The starting design is a 94-residue minibinder that lays its first strand alongside a strand of the target and rests two helices on the neighbouring surface. The target is a hexapeptide-repeat transferase protein from Plantibacter. Every structure and every effect on binding described here comes from calculation rather than experiment.

Target sequence: MARVYEEIEGRTGEVERYRHHPNGKGMVAARALIDPSAFIERTTFVEADADIRANAWIGAGTWIDRSAVIGEGAFIGANVHIGERCVIGRGARVGSDARLGADVQVAHGASVDRDARVADRTVVGSERPVMTEPTVRQTNRAPRRPRANGTDRFGKAA

Starting design: MRIEVEDGKLTVFMKALNEEAYEIFKAMLKHMAKDFGKNAKIEIFRGDEGEAVMVVELPDLSEEELDELAAILLREYGGRYRKVTRYFEEEARR

Structure prediction before any mutation:
Amino acid sequence: MARVYEEIEGRTGEVERYRHHPNGKGMVAARALIDPSAFIERTTFVEADADIRANAWIGAGTWIDRSAVIGEGAFIGANVHIGERCVIGRGARVGSDARLGADVQVAHGASVDRDARVADRTVVGSERPVMTEPTVRQTNRAPRRPRANGTDRFGKAA
Amino acid sequence: MRIEVEDGKLTVFMKALNEEAYEIFKAMLKHMAKDFGKNAKIEIFRGDEGEAVMVVELPDLSEEELDELAAILLREYGGRYRKVTRYFEEEARR
């Protein structure tokens, strides 16, 4: 017997409103900070508090989650997921179909390959800090965003 | 958004109010599709009422795993689906 799971359509308490970004027609949250020169293709979403800087180029079907920063001149391909609070450096490139977890940092000019899966809190690209940092002890299982890990089990990771 | 599960198969339905909504929902289904494993067989098409539809064959999952997957997908994608639907409903009213 087919089992049916359905989202009940009704008013929730808060609703984030989207608008079309003129340059590319992507859907952007009203509270997102979007430079007019940025190109955001149709069917892409940019969530609240995201900051999209000048001349960024974002392909179709991409998701930019809350508070992510997309640096000047950065290139984001199609069907990419940029997790919450990610920072994509100036001129960085993120290939199509990549999935970046929360709090990922991509250095200026660095590249993330297409189809890549980048774990939460990863730094991609090269610069080591100049300061000597204390030896790590971490609580180390980096706290995951409250997404269920179950979806990650079914990803198309090859 | 509605998900049906049965016999190793999961089907997602996204009702689209117009052509632009359909294109957005198709892109969402493609995004969702990248999260499935390499052994999943996936078909995305437009239904007779204009809805965006994705059928995923996952023969290796138990029925319980399929039920959990459906719940996860509603949680992950349901909010965005509602926001898009509301946007087009409001646009239609002006």

The binder's Met1, Ile3 and Val5 make backbone hydrogen bonds with target Glu7, Tyr5 and Arg3. Its first helix crosses target Trp63 and reaches a charged patch around Asp97 and Arg99. The second runs from target Arg3 and Tyr5 to Tyr18 and Met27. Each trial alters the template, meaning the best design so far.

## Trial 1: positions 23 and 87

What does Glu23Asp + Tyr87Phe do? Predicted binding is stronger, and this becomes the template. Glu23 only grazed target Thr43, whereas the shorter Asp23 forms a salt bridge with target Arg42. Phe87, lacking the hydroxyl, stays against target Met27 and trades Tyr18 for His20. Either substitution could be responsible.

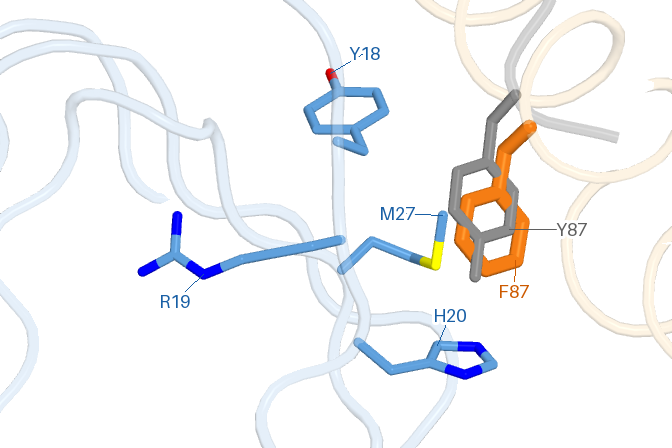
Tyr87Phe beside target Tyr18, Arg19, His20 and Met27, with the old side chain gray, the new one orange and target residues blue. In every panel, a dashed line is a polar contact in that particular model; the text counts only contacts that most of the models share.

## Trial 2: position 63

How does the same shortening fare in Glu63Asp? It ranks worse. Asp63 still touches target Arg3 but loses the salt bridge, suggesting that the charge needs glutamate's reach here.

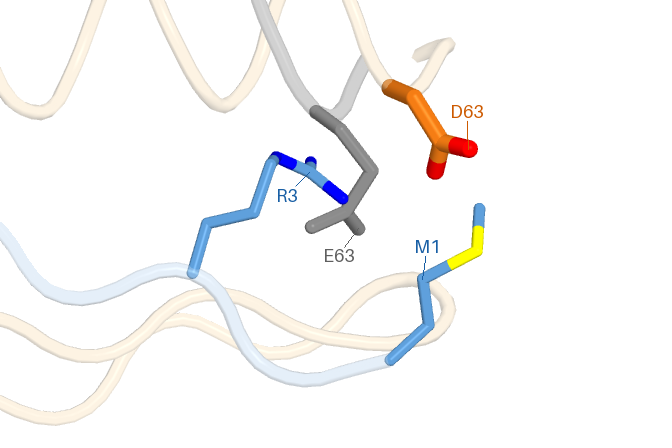
Glu63Asp with target Met1 and Arg3.

## Trial 3: strand and second helix

What follows from Arg2Leu + Glu63Tyr + Arg80Phe + Arg82His? The result is a poorer predicted binder. Leu2 loosens its hold on the target strand, and Tyr63 leaves target Arg3 for Met1. Phe80 still lies against target Phe45 and Trp63 but cannot pair with Glu47 and Asp65, while His82 gives up the bridge to target Glu7. Lost charge pairing is a plausible shared cause.

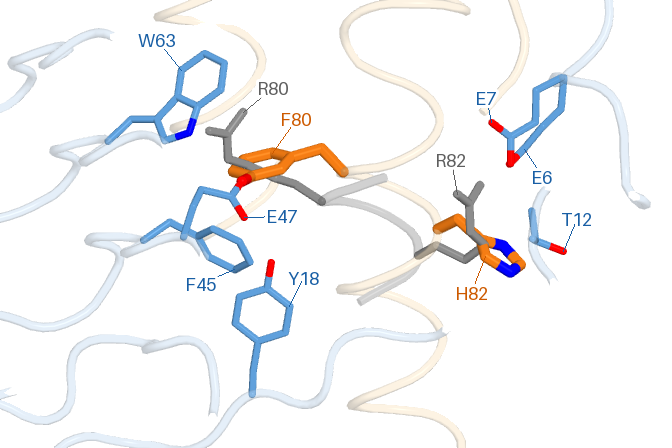
Arg80Phe and Arg82His near target Glu7, Phe45, Glu47 and Trp63.

## Trial 4: position 2

What happens when Arg2Asp reverses a charge? Predicted binding is weaker. Arg2 rested on target Val4 and Glu6, whereas Asp2 puts a negative charge near that glutamate. Repulsion may explain why the whole binder shifts.

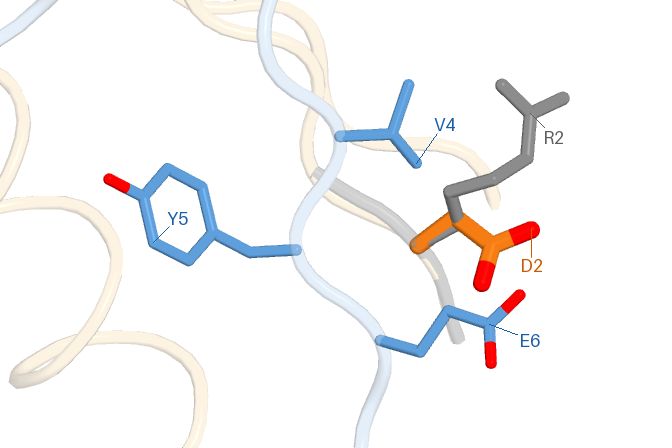
Arg2Asp beside target Val4, Tyr5 and Glu6, with the old binder laid onto the new pose.

## Trial 5: positions 25 and 31

Does Phe25Leu + His31Asn help or hurt? The pair is predicted to diminish binding. Asn31 hydrogen-bonds to target Arg99 but lacks the histidine's packing against target Trp63 and His81. Position 25 has no stable contact either way, although it could affect the binder's fold.

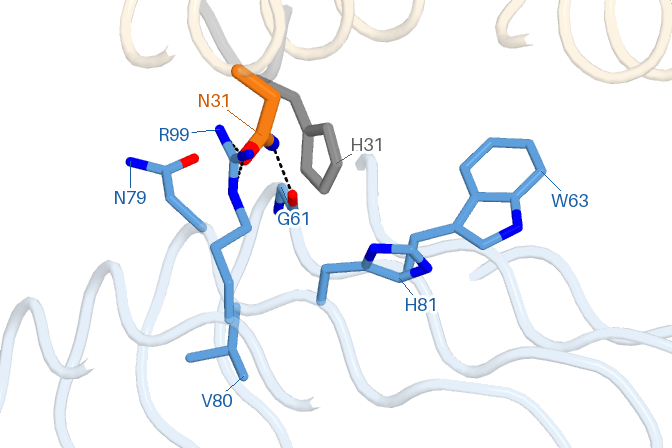
His31Asn among target Trp63, His81 and Arg99.

## Trial 6: positions 10, 31, 71 and 79

Where does Leu10Val + His31Met + Ala71Arg + Gly79Glu lead? It ranks better and becomes the template. Flexible, nonpolar Met31 fits against target Trp63, Asn79 and His81. Arg71 reaches target Tyr5, which alanine did not, adding packing and a hydrogen bond. Val10 stays off the interface, and Glu79 approaches the like-charged target Glu14. Met31 and Arg71 look the likeliest contributors, but neither is tested alone.

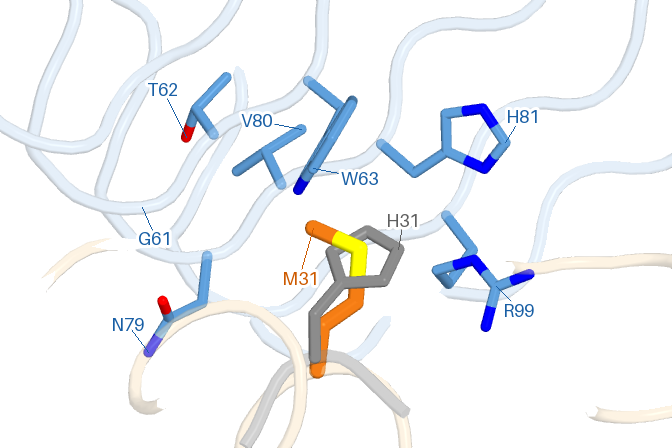
His31Met among target Trp63, Asn79, His81 and Arg99.

## Trial 7: position 23

What does the aromatic ring of Asp23Phe bring? Predicted binding is weaker. The salt bridge to target Arg42 disappears, and the ring merely brushes target Thr43, apparently too little compensation.

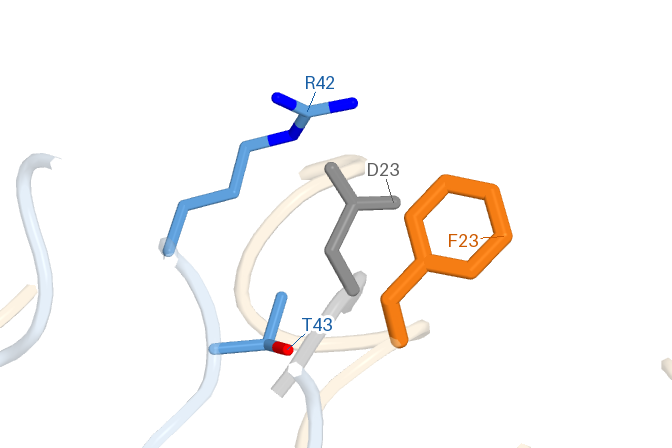
Asp23Phe with target Arg42 and Thr43.

## Trial 8: positions 23, 24, 28 and 67

How does Asp23Lys + Ile24Val + Met28Trp + Asp67Glu compare? It ranks far worse. Lys23 finds no lasting partner, consistent with a positive side chain being unsuited to target Arg42. Glu67 keeps the bridge to target Arg3 but loses the hydrogen bond to Tyr5. Val24 and Trp28 retain their predecessors' partners, target Thr43 and Trp63. The blame cannot be apportioned.

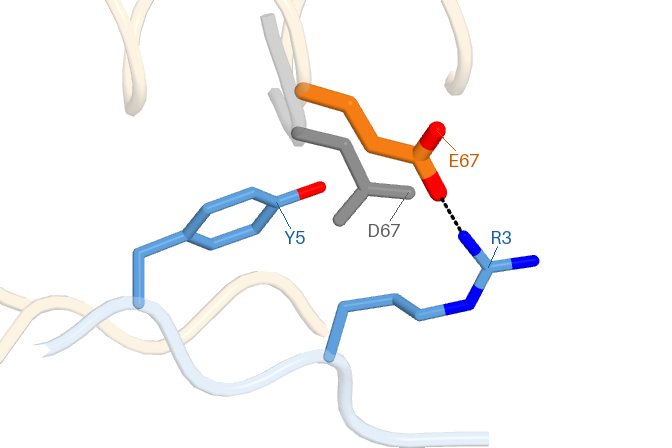
Asp67Glu beside target Arg3 and Tyr5.

## Trial 9: positions 3 and 50

What comes of Ile3Val + Gly50Tyr? This is a poorer predicted binder. Val3 preserves the backbone hydrogen bond to target Tyr5, and position 50 remains off the interface. The neighbouring bond between binder Met1 and target Glu7 is lost, but the contacts offer no clear cause.

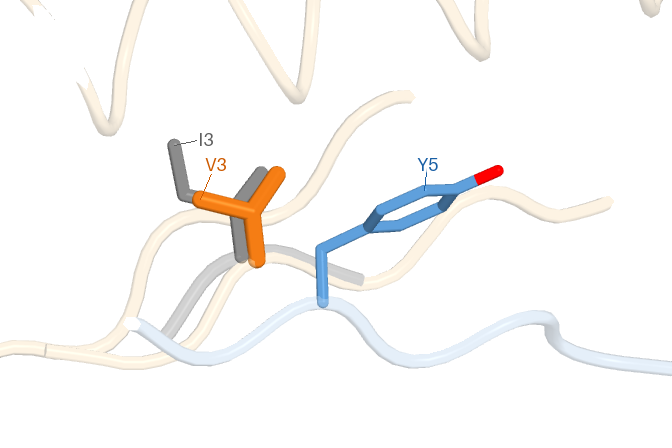
Ile3Val beside target Tyr5.

## Trial 10: across both helices

What is the effect of Asp23Asn + Asp67Ser + Glu79Tyr + Lys83His? Predicted binding is much weaker. The salt bridges from binder positions 23, 67 and 83 to target Arg42, Arg3 and Glu47 all vanish. Ser67 hydrogen-bonds to target Arg3 and Tyr5, His83 to target Glu16 and Tyr18, and Tyr79 makes only glancing contact. These neutral interactions seem not to make up for the combined loss.

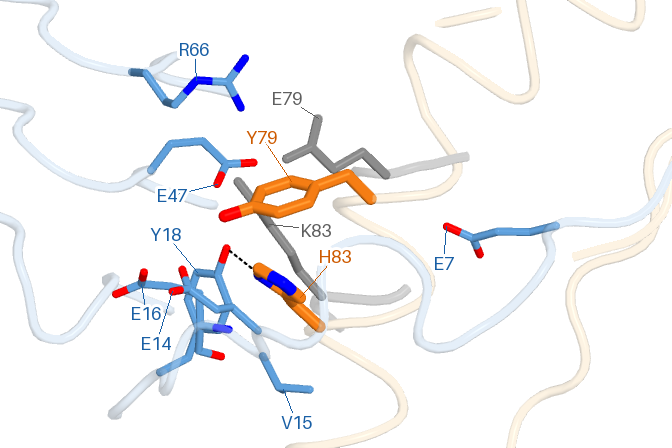
Lys83His and Glu79Tyr near target Glu14, Glu16, Tyr18 and Glu47.

## Trial 11: position 6

Does Glu6Asp change anything? It ranks about the same, so the template stays. Asp6 keeps contact with target Ala2 and lets go of target Met1, which therefore seems to contribute little.

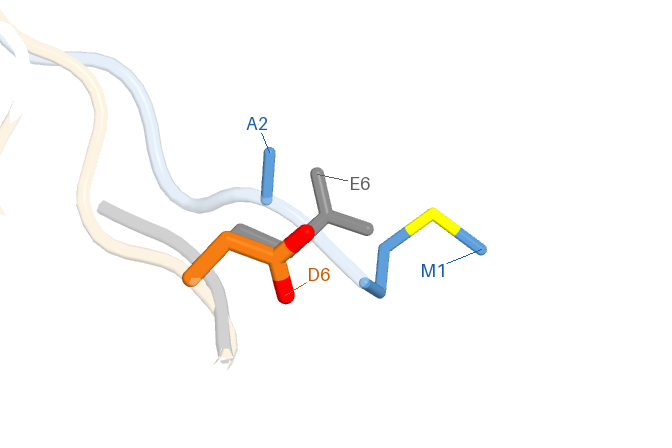
Glu6Asp with target Met1 and Ala2.

## Trial 12: position 89

What about removing a charge with Glu89Gln? Predicted binding is essentially unchanged, and the substitution is not kept. Neither side chain consistently touches the target.

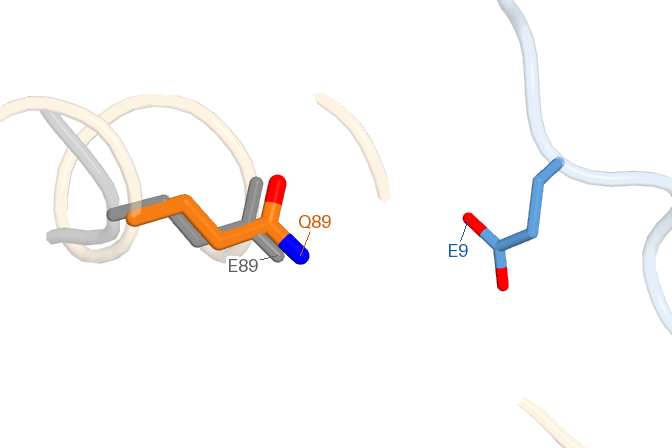
Glu89Gln with target Glu9.

## Trial 13: position 67

And removing one with Asp67Asn? The design again ranks about level with the template, which stays. Asn67 loses the salt bridge to target Arg3 but preserves both packing and hydrogen bonding with target Tyr5. This bridge appears dispensable, so it is unlikely to account alone for the drop in trial 10.

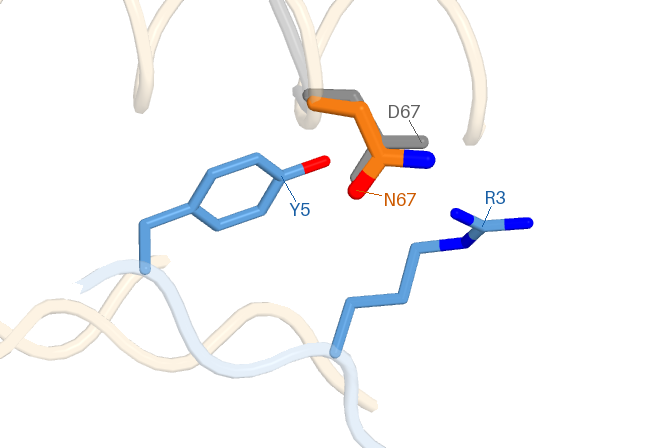
Asp67Asn beside target Arg3 and Tyr5.

## Trial 14: position 24

How does the smaller, polar side chain of Ile24Thr fare? It is predicted to boost binding and joins the template. Ile24 leaned on target Thr43, while Thr24 lies against target Phe45. Binder Ala27 gains a backbone hydrogen bond to target Asn79, and binder Val84 meets target Trp63. Although some other contacts go, reduced bulk may let the helices settle more favorably.

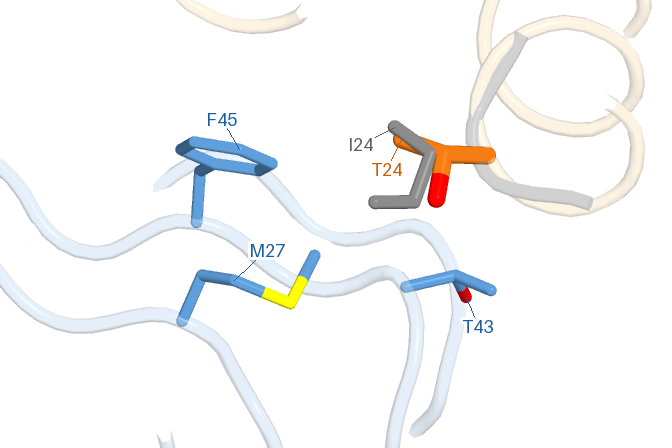
Ile24Thr near target Met27, Thr43 and Phe45.

## Trial 15: position 27

What does added bulk do in Ala27Leu? It ranks worse. Leu27 touches target Thr43, Ala60 and Gly61, but the backbone bond to target Asn79 is lost, as is binder Thr24's contact with target Phe45. The larger side chain probably props the helix away from its earlier seat.

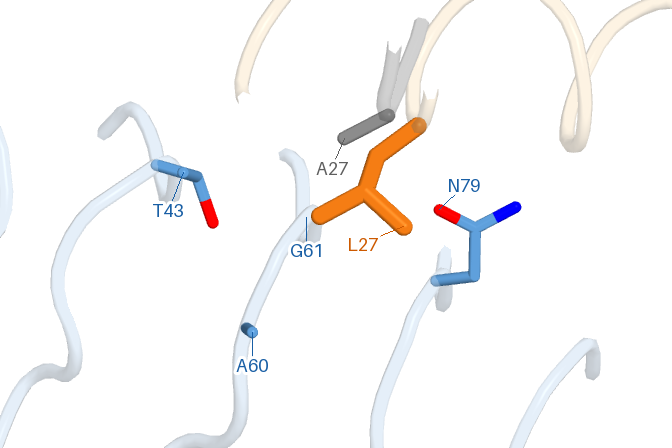
Ala27Leu among target Thr43, Ala60, Gly61 and Asn79.

## Trial 16: positions 34 and 35

What if Lys34Glu + Asp35Arg swaps neighbouring charges? Predicted binding is far weaker. Lys34 paired with target Asp97 and Asp115, and Asp35 with target Arg99 and Arg117. Glu34 takes over the arginines but sits near the like-charged Asp97, while Arg35 hardly engages. The original order seems to match this patch better.

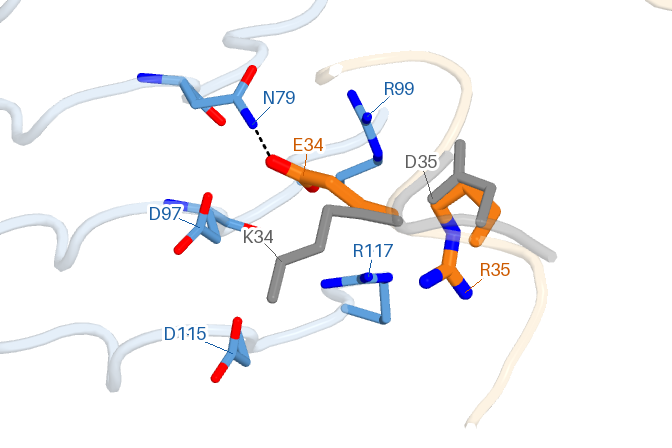
Lys34Glu and Asp35Arg facing target Asp97, Arg99, Asp115 and Arg117.

## Trial 17: positions 23 and 81

How does Asp23Thr + Tyr81Lys turn out? It is a much poorer predicted binder. Thr23 forfeits the bridge to target Arg42 and only skims Thr43. Tyr81 lay against target Glu7, but Lys81, despite its complementary charge, finds no steady partner. Both losses may contribute.

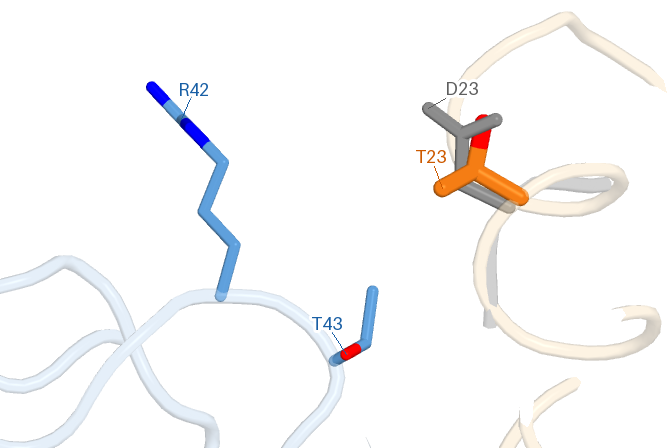
Asp23Thr with target Arg42 and Thr43.

## The resulting design

The best design is the template from trial 14, which ranks far better than the start and has a confidently predicted interface. It carries Leu10Val + Glu23Asp + Ile24Thr + His31Met + Ala71Arg + Gly79Glu + Tyr87Phe.

Final design: MRIEVEDGKVTVFMKALNEEAYDTFKAMLKMMAKDFGKNAKIEIFRGDEGEAVMVVELPDLSEEELDELARILLREYGERYRKVTRFFEEEARR

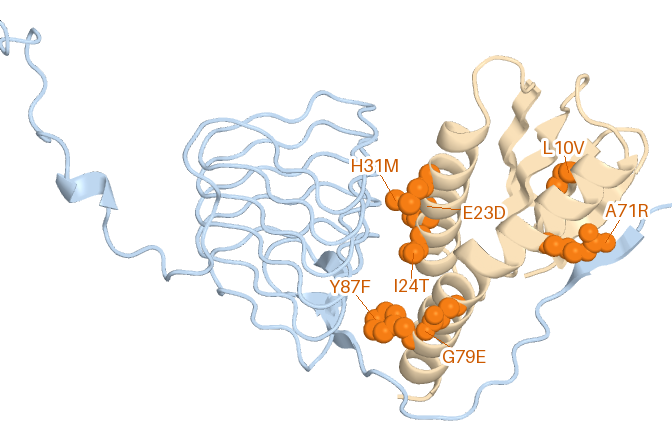
The whole final complex, with the target pale blue, the binder pale orange and side chains that differ from the start as orange spheres.

## What this target wants

The predictions favor a binder that pairs its first strand with the target's and places charges precisely: Asp23 at target Arg42, a full-length Glu63 at target Arg3, and Lys34 followed by Asp35 at the mixed patch around target Asp97 and Arg99. Binder position 67 can be Asp or Asn, both of which pack against and hydrogen-bond to target Tyr5.

Along the first helix, they favor small side chains, Thr24 and Ala27, near target Phe45 and Asn79. With less certainty, since these changed only in groups, they favor Met31 against target His81, Arg71 on target Tyr5, Phe87 against target His20 and Met27, and keeping Arg80, Tyr81, Arg82 and Lys83 along the second helix.

Binder positions 6 and 89 tolerate conservative substitutions. The predictions argue against an acid at position 2 near target Glu6, bulk at position 27, swapped charges at 34 and 35, and replacing Asp23, whose every replacement came in a design that ranked worse.